# Mutations in an antibody Fv modelled against an S24 family peptidase

The starting design is an antibody Fv set against an S24 family peptidase sequence from a Gammaproteobacteria bacterium. None of these binders has been made or assayed; all structures and binding effects are computed.

Target: MDGCANNEPYALQVTDSSMEPEFPKGCVIISEPNGVLENGCYVIGSDGGELVFRQLLIDDRGWRLHALQGDHADIPIDGPEAIRGRVVQRAGKSRKDRKAYL

Starting design: VH: EVQLVQSGAEVKKPGASVKVSCKASGYTFTDYYISWVRQAPGQRLEWMGYINPKSGETKYNEKFTGRVTITRDTSASTAYMELSSLRSEDTAVYYCARPGRGGGTELSHYFAYWGQGTLVTVSS VL: DIQMTQSPSSLSASVGDRVTITCRASQDVLDLLNWYQQKPGKAPKLLLYYASYLRSGVPSRFSGSGSGTDYTLTISSLQPEDFATYFCQQSFEFPLTFGGGTKVEIK

Modelled complex:
């Protein structure tokens, strides 16, 4: 039974600039698979089977995945099923670079 | 319950090879990497390498390059580590360990589950 | 390879003491630092991962802190079952590397 393991937080390294300046390329983020989803939180989502790191926007138009850099189109999604986890921490080289997202 | 059960202790002579097995149960074998880690008497733990049981892909610590081979049999939910050209300094307890499941990178190598260990003694 | 240096290598303490163990990495490991407890003849047990995440079932007297290159394991009130060797391990880059350990002995 994989129930206990399915809730484990997991770390990812940010590989591009799409979420700068808040998430610089090369930083490490920690995601919780069952984290609470709300407008403006940061998430790991699925787009066409590929993982993407974006800001979740939820409003009257629905749910969409938003890059902080303006040169990326929003990705509309049907709801929470496309979300693989909520980003809860950014790690950096010093304590002041570490940030929690709760 | 997740369990990793290893094969029994072995005594080998220098120049021989040893193959240690690690049978997994209580989870989907192909969903998690398996690492091998050894501990010589009074020494720190040394990571030897891993296998991705789904693909069979491996990564090895360069300290063991050419001497270690990690394999798996998915139908038996079992991983194997073979160490060749044994030397007396290879006397150690060898562990298999299962890291946490990563969401998209190899950054989840904290070892939540460990086998009981297999003592390999190399003496002439 | 990332070298992991623990201090102290051993310490003596009494039940109820606060115990602090440090781990220094030779380069930033970006919170990808894990802590284990090992008793003689036994496999290691994971206590904490990602610097400060407590594994389910581990008592709350164990905590982790630090960032960058410097990390700390704290036991707030030492219990009889806590006499063991503790070691850190980085999971930021391969090869994965472990600290030399800190043996906590009864005073």
């Amino acid at each position: 039974m994989d129930g206990c393991a399915n809730n484990e937080p997991y770390a990812l390294q940010v590989t591009d600039s799409s979420m700068e300046p808040e998430f610089p390329k090369g930083c490490v983020i920690i995601s919780e698979p069952n984290g609470v989803l709300e407008n403006g939180c940061y998430v790991i989502g699925s787009d066409g089977g590929e993982l993407v790191f974006r800001q979740l926007l939820i409003d009257d138009r629905g749910w969409r995945l938003h890059a902080l850099q303006g040169d990326h189109a929003d990705i509309p999604i049907d709801g929470p099923e496309a979300i693989r986890g909520r980003v809860v921490q950014r790690a950096g080289k010093s304590r002041k670079d570490r940030k929690a997202y709760l | 319950e997740v369990q990793l059960v290893q094969s029994g202790a072995e005594v080998k002579k220098p120049g021989a090879s040893v193959k240690v097995s690690c049978k997994a149960s209580g989870y989907t074998f192909t969903d998690y990497y398996i690492s091998w880690v050894r501990q010589a008497p009074g020494q720190r733990l040394e990571w030897m390498g891993y296998i991705n049981p789904k693909s069979g892909e491996t990564k090895y610590n360069e300290k063991f390059t050419g001497r270690v081979t990690i394999t798996r049999d998915t139908s038996a939910s079992t991983a194997y580590m073979e160490l060749s050209s044994l030397r007396s300094e290879d006397t150690a307890v060898y562990y298999c360990a299962r890291p946490g499941r990563g969401g998209g990178t190899e950054l989840s190598h904290y070892f939540a589950y460990w086998g009981q260990g297999t003592l390999v003694t190399v003496s002439s | 390879d990332i070298q992991m240096t623990q201090s102290p290598s051993s310490l003596s303490a009494s039940v109820g003491d606060r115990v602090t163990i440090t781990c220094r990495a030779s380069q930033d490991v970006l919170d990808l630092l894990n802590w284990y407890q090992q008793k003689p003849g036994k496999a290691p047990k994971l206590l904490l991962y990602y610097a400060s995440y407590l594994r389910s079932g581990v008592p709350s007297r164990f905590s982790g802190s630090g960032s960058g290159t410097d990390y700390t394991l704290t036991i707030s009130s030492l219990q009889p079952e806590d006499f063991a060797t503790y070691f850190c391990q980085q999971s930021f880059e391969f090869p994965l590397t472990f600290g030399g350990g800190t043996k906590v002995e009864i005073k």

Residues are numbered sequentially along each chain, not by an antibody convention. The Fv lies across several target strands and neighbouring loops. CDR-H3 meets the target from Glu8 to Gln13, CDR-L2 covers target Pro9 to Ala11 and Ile30, and CDR-L1 reaches from target Val28 to the region spanning Gln89 to Arg98. Each variant is built on, and compared with, the best design so far.

## 1. VH leucine 107 to aspartate

VH Leu107, in CDR-H3, rests against target Ala11, Leu12 and Gln13. Once aspartate is introduced, the predicted interaction weakens sharply, and leucine stays. The variant cannot be placed reliably on the target. A short, charged side chain probably suits this largely nonpolar patch poorly.

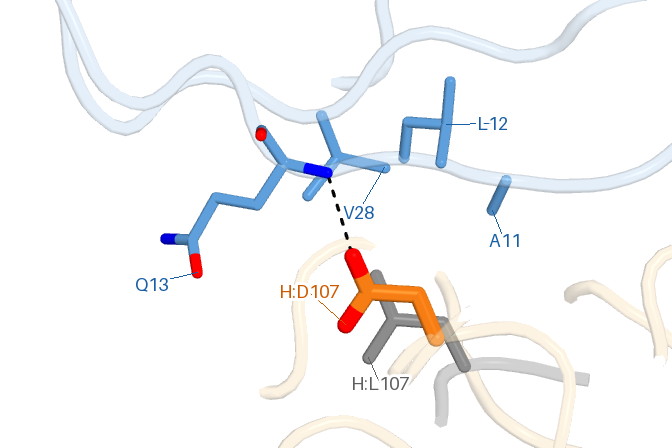
VH leucine 107 to aspartate beside target Ala11, Leu12, Gln13 and Val28, with the old side chain gray, the new one orange and target residues blue. In every panel, a dashed line is a polar contact in that particular model; the text follows the consensus of the predictions, so the two can differ.

## 2. VH glycine 104 to proline

VH Gly104, in CDR-H3, has no lasting target contact. With proline, the modelled complex stays about as stable as before, and the mutation is not kept. Proline makes no steady contact either, and the loop apparently tolerates its stiffer backbone.

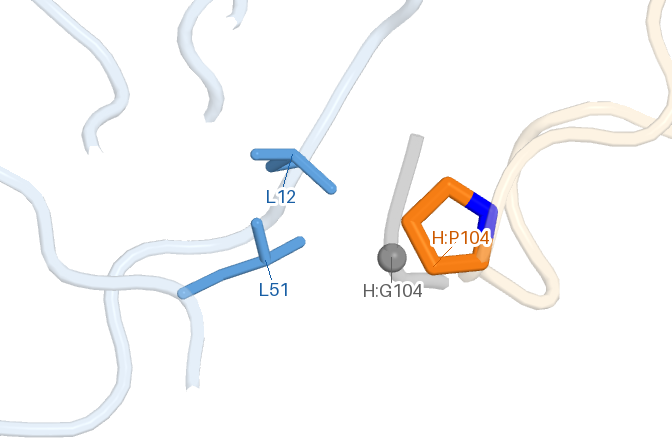
VH glycine 104 to proline, with target Leu12 and Leu51.

## 3. VH glycine 103 to tyrosine

The neighbouring VH Gly103 also lacks a steady contact. The tyrosine variant has a predicted affinity similar to that of the best design so far and is set aside. The ring finds no partner. Elsewhere, VH Arg101 gains hydrogen bonds to the backbone of target Asn6 and Glu8, while VL Leu30 loses target Lys93.

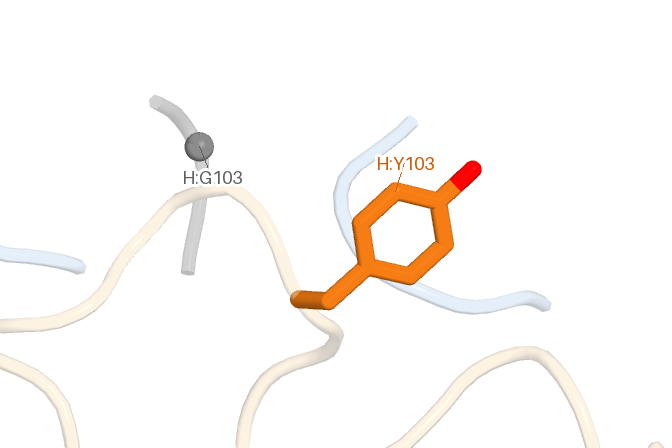
VH glycine 103 to tyrosine, with the old binder laid onto the new pose and no target residue near enough to draw.

## 4. VH tyrosine 32 to arginine and VH glycine 100 to methionine

VH Tyr32, in CDR-H1, has no regular target contact, and VH Gly100, in CDR-H3, only grazes target Glu8. Together the mutations favor predicted binding, and both are carried forward.

The pose shifts. VH Arg32 hydrogen-bonds to the backbone of target Cys4, and VH Met100 lies against target Glu8. VH Arg101 bonds to the Glu8 backbone, VH Glu106 meets target Tyr10, and VH Leu107 forms a backbone-to-backbone hydrogen bond with target Ala11. Long, flexible side chains plausibly help reach the target's acidic N-terminal loop, although their separate contributions are unknown.

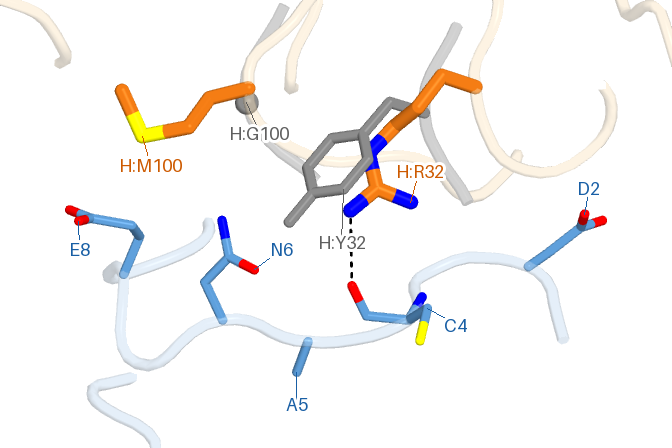
VH tyrosine 32 to arginine and glycine 100 to methionine, with target Asp2, Cys4, Ala5, Asn6 and Glu8.

## 5. VL leucine 32 to isoleucine and VL tyrosine 50 to phenylalanine

VL Leu32, in CDR-L1, touches target Val28. VL Tyr50, in CDR-L2, covers target Tyr10, Ala11 and Ile30 and hydrogen-bonds to the Ala11 backbone. Once both mutations are introduced, the modelled interaction weakens, and neither is kept. The new residues retain the packing, but phenylalanine has no hydroxyl for the hydrogen bond. That loss is a likely cause, though isoleucine may contribute.

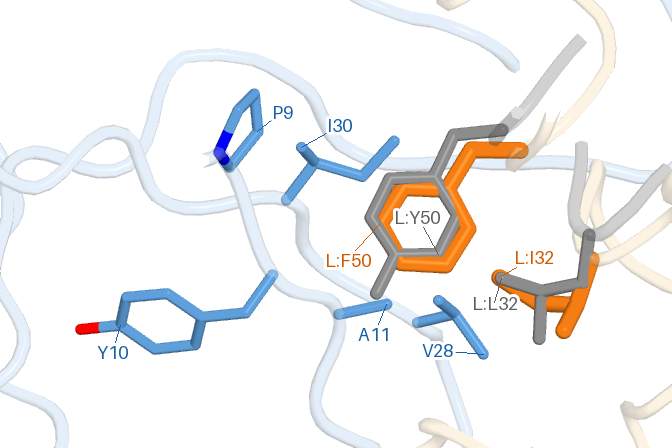
VL leucine 32 to isoleucine and tyrosine 50 to phenylalanine, with target Pro9, Tyr10, Ala11, Val28 and Ile30.

## 6. VH tyrosine 110 to leucine and VL tyrosine 49 to glutamine

In the current pose, VH Tyr110 of CDR-H3 only brushes target Pro9. The framework residue VL Tyr49 rests on that proline and hydrogen-bonds to target Glu8. Owing to the two mutations, the complex is predicted to weaken greatly, so both tyrosines stay. VH Leu110 makes no steady contact, and VL Gln49 only skims Glu8 and Pro9. Aromatic rings stack well against proline, which may explain part of the loss.

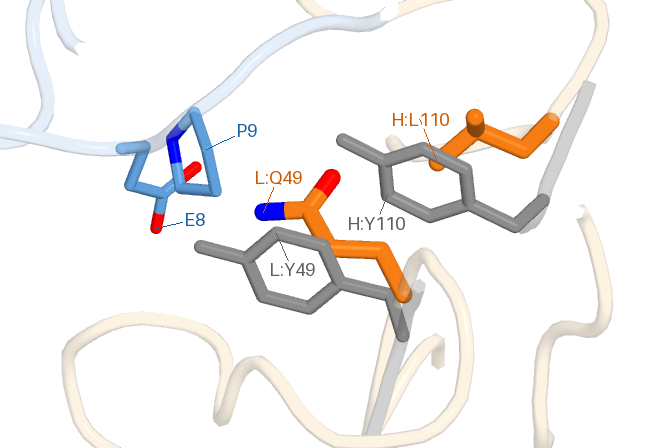
VH tyrosine 110 to leucine and VL tyrosine 49 to glutamine, with target Glu8 and Pro9.

## 7. VL aspartate 28 to threonine

VL Asp28, in CDR-L1, lies against target Lys93. The threonine variant has about the same computed affinity as the best design so far and is not retained. Threonine only lightly touches target Gly92 and Lys93, suggesting that a negative charge here matters little.

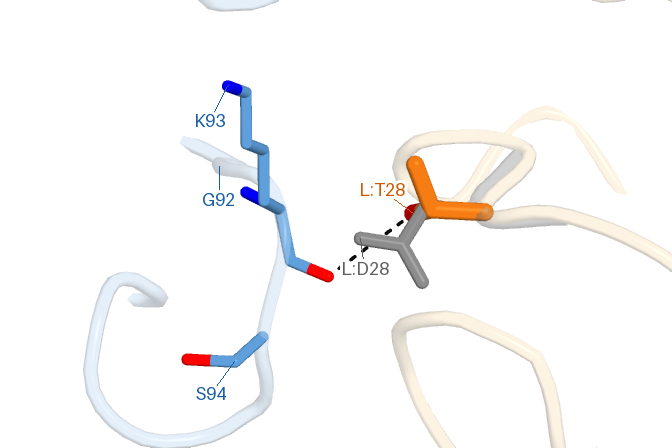
VL aspartate 28 to threonine, with target Gly92, Lys93 and Ser94.

## 8. VL tyrosine 50 to histidine

VL Tyr50 combines packing against target Tyr10, Ala11 and Ile30 with its bond to the Ala11 backbone. Histidine at this position strongly disfavors predicted binding and is dropped. It touches the same residues but loses the hydrogen bond, and a new salt bridge between VH Arg32 and target Asp2 does not compensate. The smaller ring probably cannot reach as far as the tyrosine hydroxyl.

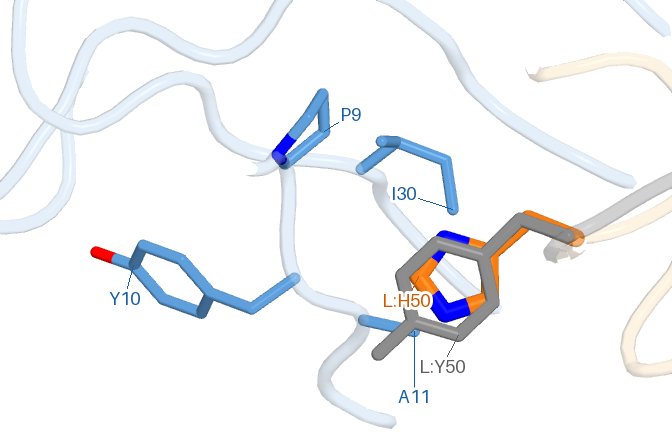
VL tyrosine 50 to histidine, with target Pro9, Tyr10, Ala11 and Ile30.

## 9. VH lysine 54 to serine and VL leucine 32 to phenylalanine

VH Lys54, in CDR-H2, has no persistent target contact, whereas VL Leu32 sits against target Val28. Once both are replaced, the predicted interaction weakens markedly, and the pair is discarded. No dependable binding arrangement emerges. Phenylalanine may crowd the space beside Val28, but an indirect effect of serine cannot be excluded.

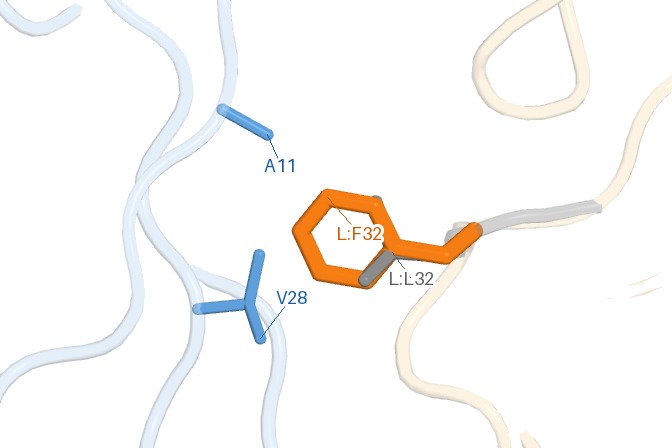
VL leucine 32 to phenylalanine, with the variant laid onto the earlier pose beside target Ala11 and Val28.

## 10. VL serine 91 to glycine

VL Ser91, in CDR-L3, makes no steady contact with the target. Owing to glycine, the modelled complex strengthens, and the mutation is carried forward. Glycine makes no steady contact either, so the contacts do not explain the gain.

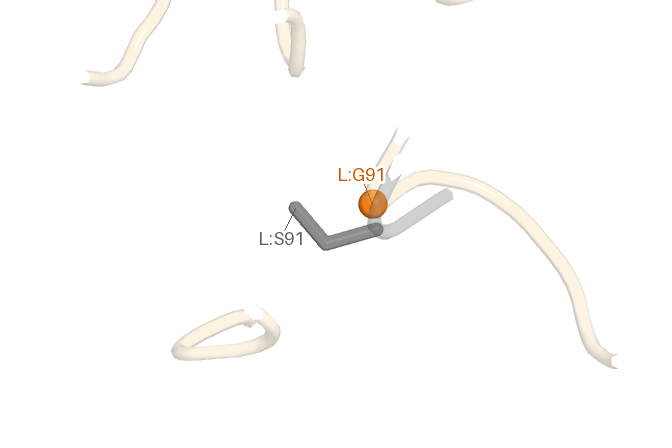
VL serine 91 to glycine, with no target residue near enough to draw.

## 11. VH arginine 32 to tyrosine and VL tyrosine 49 to serine

VH Arg32 now forms a salt bridge with target Asp2, while VL Tyr49 engages target Glu8 and Pro9. This variant has far lower predicted affinity than the best design so far and is set aside.

The pose shifts, the salt bridge disappears, and VH Met100 and Arg101 lose their packing against target Glu8. VL Ser49 still hydrogen-bonds to Glu8 but no longer covers Pro9. As with glutamine, the missing ring may matter, although position 49 is never changed alone.

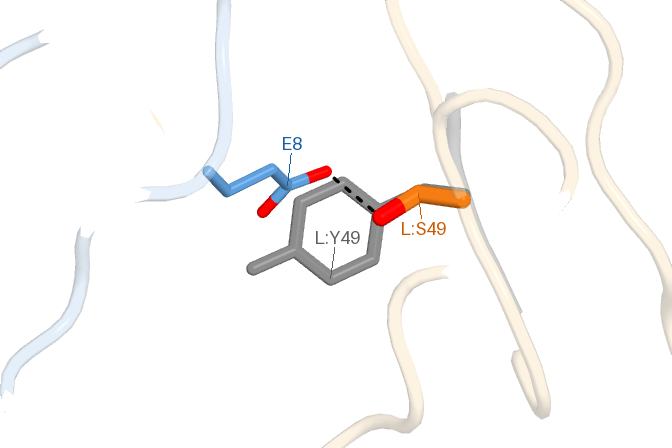
VL tyrosine 49 to serine beside target Glu8, with the old binder laid onto the new pose.

## 12. VL aspartate 28 to threonine and VL leucine 30 to tyrosine

In CDR-L1, VL Asp28 touches target Lys93, and VL Leu30 contacts target Cys27, Val28, Ala91, Gly92 and Lys93. The paired mutations favor predicted binding, and both are carried forward.

VL Thr28 now hydrogen-bonds to the backbone of Gly92 and Lys93. VL Tyr30 keeps the leucine's partners except Cys27, while VL Gly66 loses its backbone bond to target Arg98. Threonine alone was neutral in an earlier background, so the gain may come from the broad tyrosine ring or from the two residues working together.

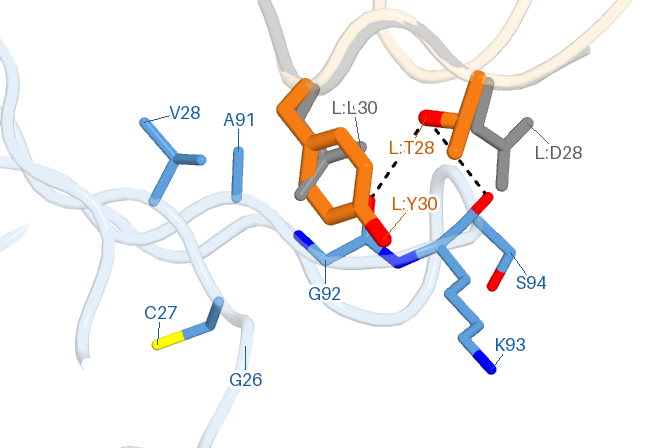
VL aspartate 28 to threonine and leucine 30 to tyrosine, with target Gly26 to Val28 and Ala91 to Ser94.

## 13. VH leucine 107 to tryptophan and VL leucine 32 to valine

Both leucines touch target Val28. VH Leu107 also lies along target Ala11 to Gln13 and bonds to the Ala11 backbone. Once the mutations are introduced, the computed interaction weakens severely, and both leucines stay. Tryptophan keeps the same contacts, whereas valine scarcely reaches Val28. The shorter valine may leave a gap, and tryptophan may fit poorly despite retaining its partners.

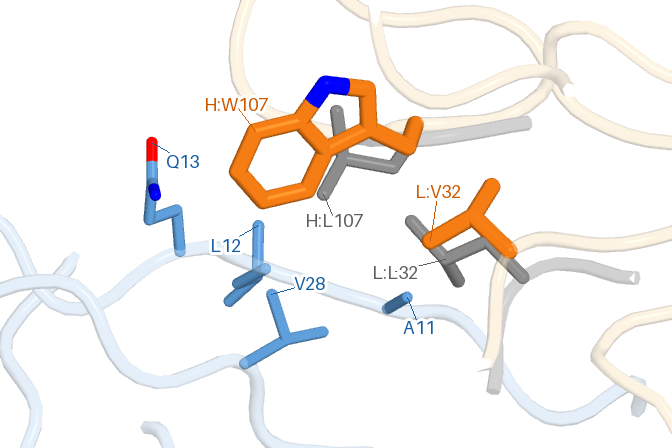
VH leucine 107 to tryptophan and VL leucine 32 to valine, with target Ala11, Leu12, Gln13 and Val28.

## 14. VH glutamate 106 to glutamine and VH leucine 107 to proline

VH Glu106 rests against target Tyr10, next to VH Leu107 with its nonpolar contacts and backbone bond. Owing to these CDR-H3 mutations, the complex is expected to weaken greatly, and neither is kept.

Glutamine only grazes target Leu12 and Leu51, and proline has no lasting contact. Hydrogen bonds from VH Arg101 and VL Tyr49 to target Glu8, and from VL Tyr53 to target Glu32, also disappear. Proline lacks a backbone NH and restricts loop shape, which could disrupt the pairing with target Ala11.

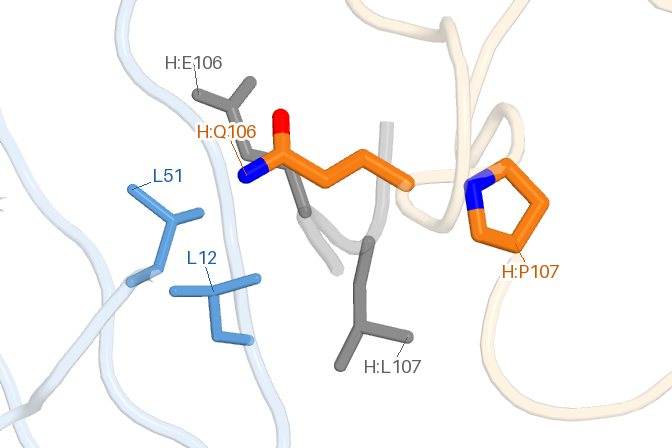
VH glutamate 106 to glutamine and leucine 107 to proline near target Leu12 and Leu51, with the old binder laid onto the new pose.

## 15. VL tyrosine 30 to leucine and VL tyrosine 50 to proline

VL Tyr30 covers target Val28 and Ala91 to Lys93, and VL Tyr50 engages target Tyr10, Ala11 and Ile30. The variant has much lower predicted affinity than the best design so far and is dropped.

The pose shifts. VL Leu30 retains only Val28 and Gly92, and VL Pro50 just brushes Ile30. Leucine served at position 30 in earlier designs, so losing the ring and hydroxyl at position 50 is probably the larger cost.

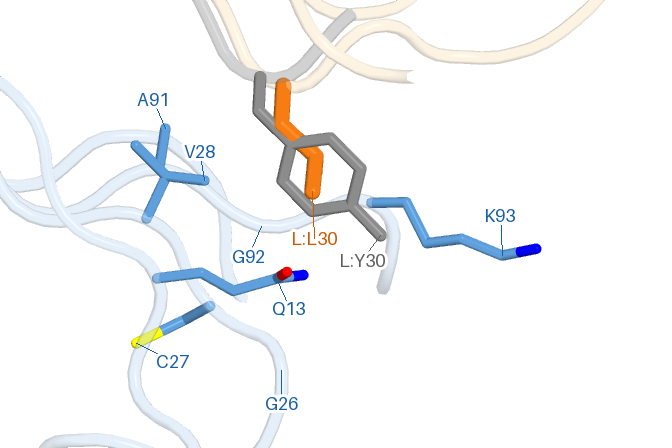
VL tyrosine 30 to leucine, with target Gln13, Gly26 to Val28 and Ala91 to Lys93.

## The final design and what the target favors

Variant 12 is the best overall, with a confidently modelled interface and much better predicted binding than the start. It carries VH Arg32 and Met100 with VL Thr28, Tyr30 and Gly91.

Final design: VH: EVQLVQSGAEVKKPGASVKVSCKASGYTFTDRYISWVRQAPGQRLEWMGYINPKSGETKYNEKFTGRVTITRDTSASTAYMELSSLRSEDTAVYYCARPMRGGGTELSHYFAYWGQGTLVTVSS VL: DIQMTQSPSSLSASVGDRVTITCRASQTVYDLLNWYQQKPGKAPKLLLYYASYLRSGVPSRFSGSGSGTDYTLTISSLQPEDFATYFCQQGFEFPLTFGGGTKVEIK

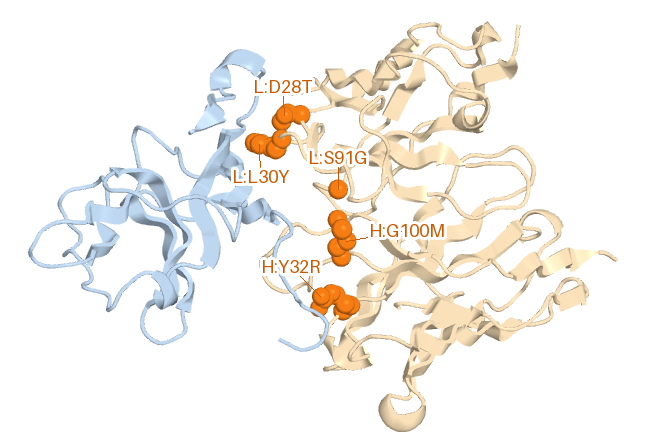
The final complex, with the target pale blue, the binder pale orange and side chains that differ from the start as orange spheres.

At the centre, the predictions favor leucine at VH 107 and VL 32, against target Ala11 to Gln13 and Val28. They favor tyrosine at VL 50, where it both packs and bonds to the target Ala11 backbone, and probably at VL 49, over target Pro9.

At one edge, they favor VH Arg32 with Met100, reaching the target's N-terminal loop; the final model places the arginine against target Gly3 and Cys4. At the other, they favor VL Thr28 with Tyr30, along target Ala91 to Lys93. Nearby, VL Asp31 bonds to target Gln89 and Arg98, but it is never varied. VL Gly91 is favored without an evident contact, and the replacements tried at VH 103 and 104 add nothing.

The predictions argue most directly against aspartate at VH 107 and histidine at VL 50. Paired mutations also counsel against proline at either position, tryptophan at VH 107, removing the ring at VL 49, and changing the size or branching of VL Leu32.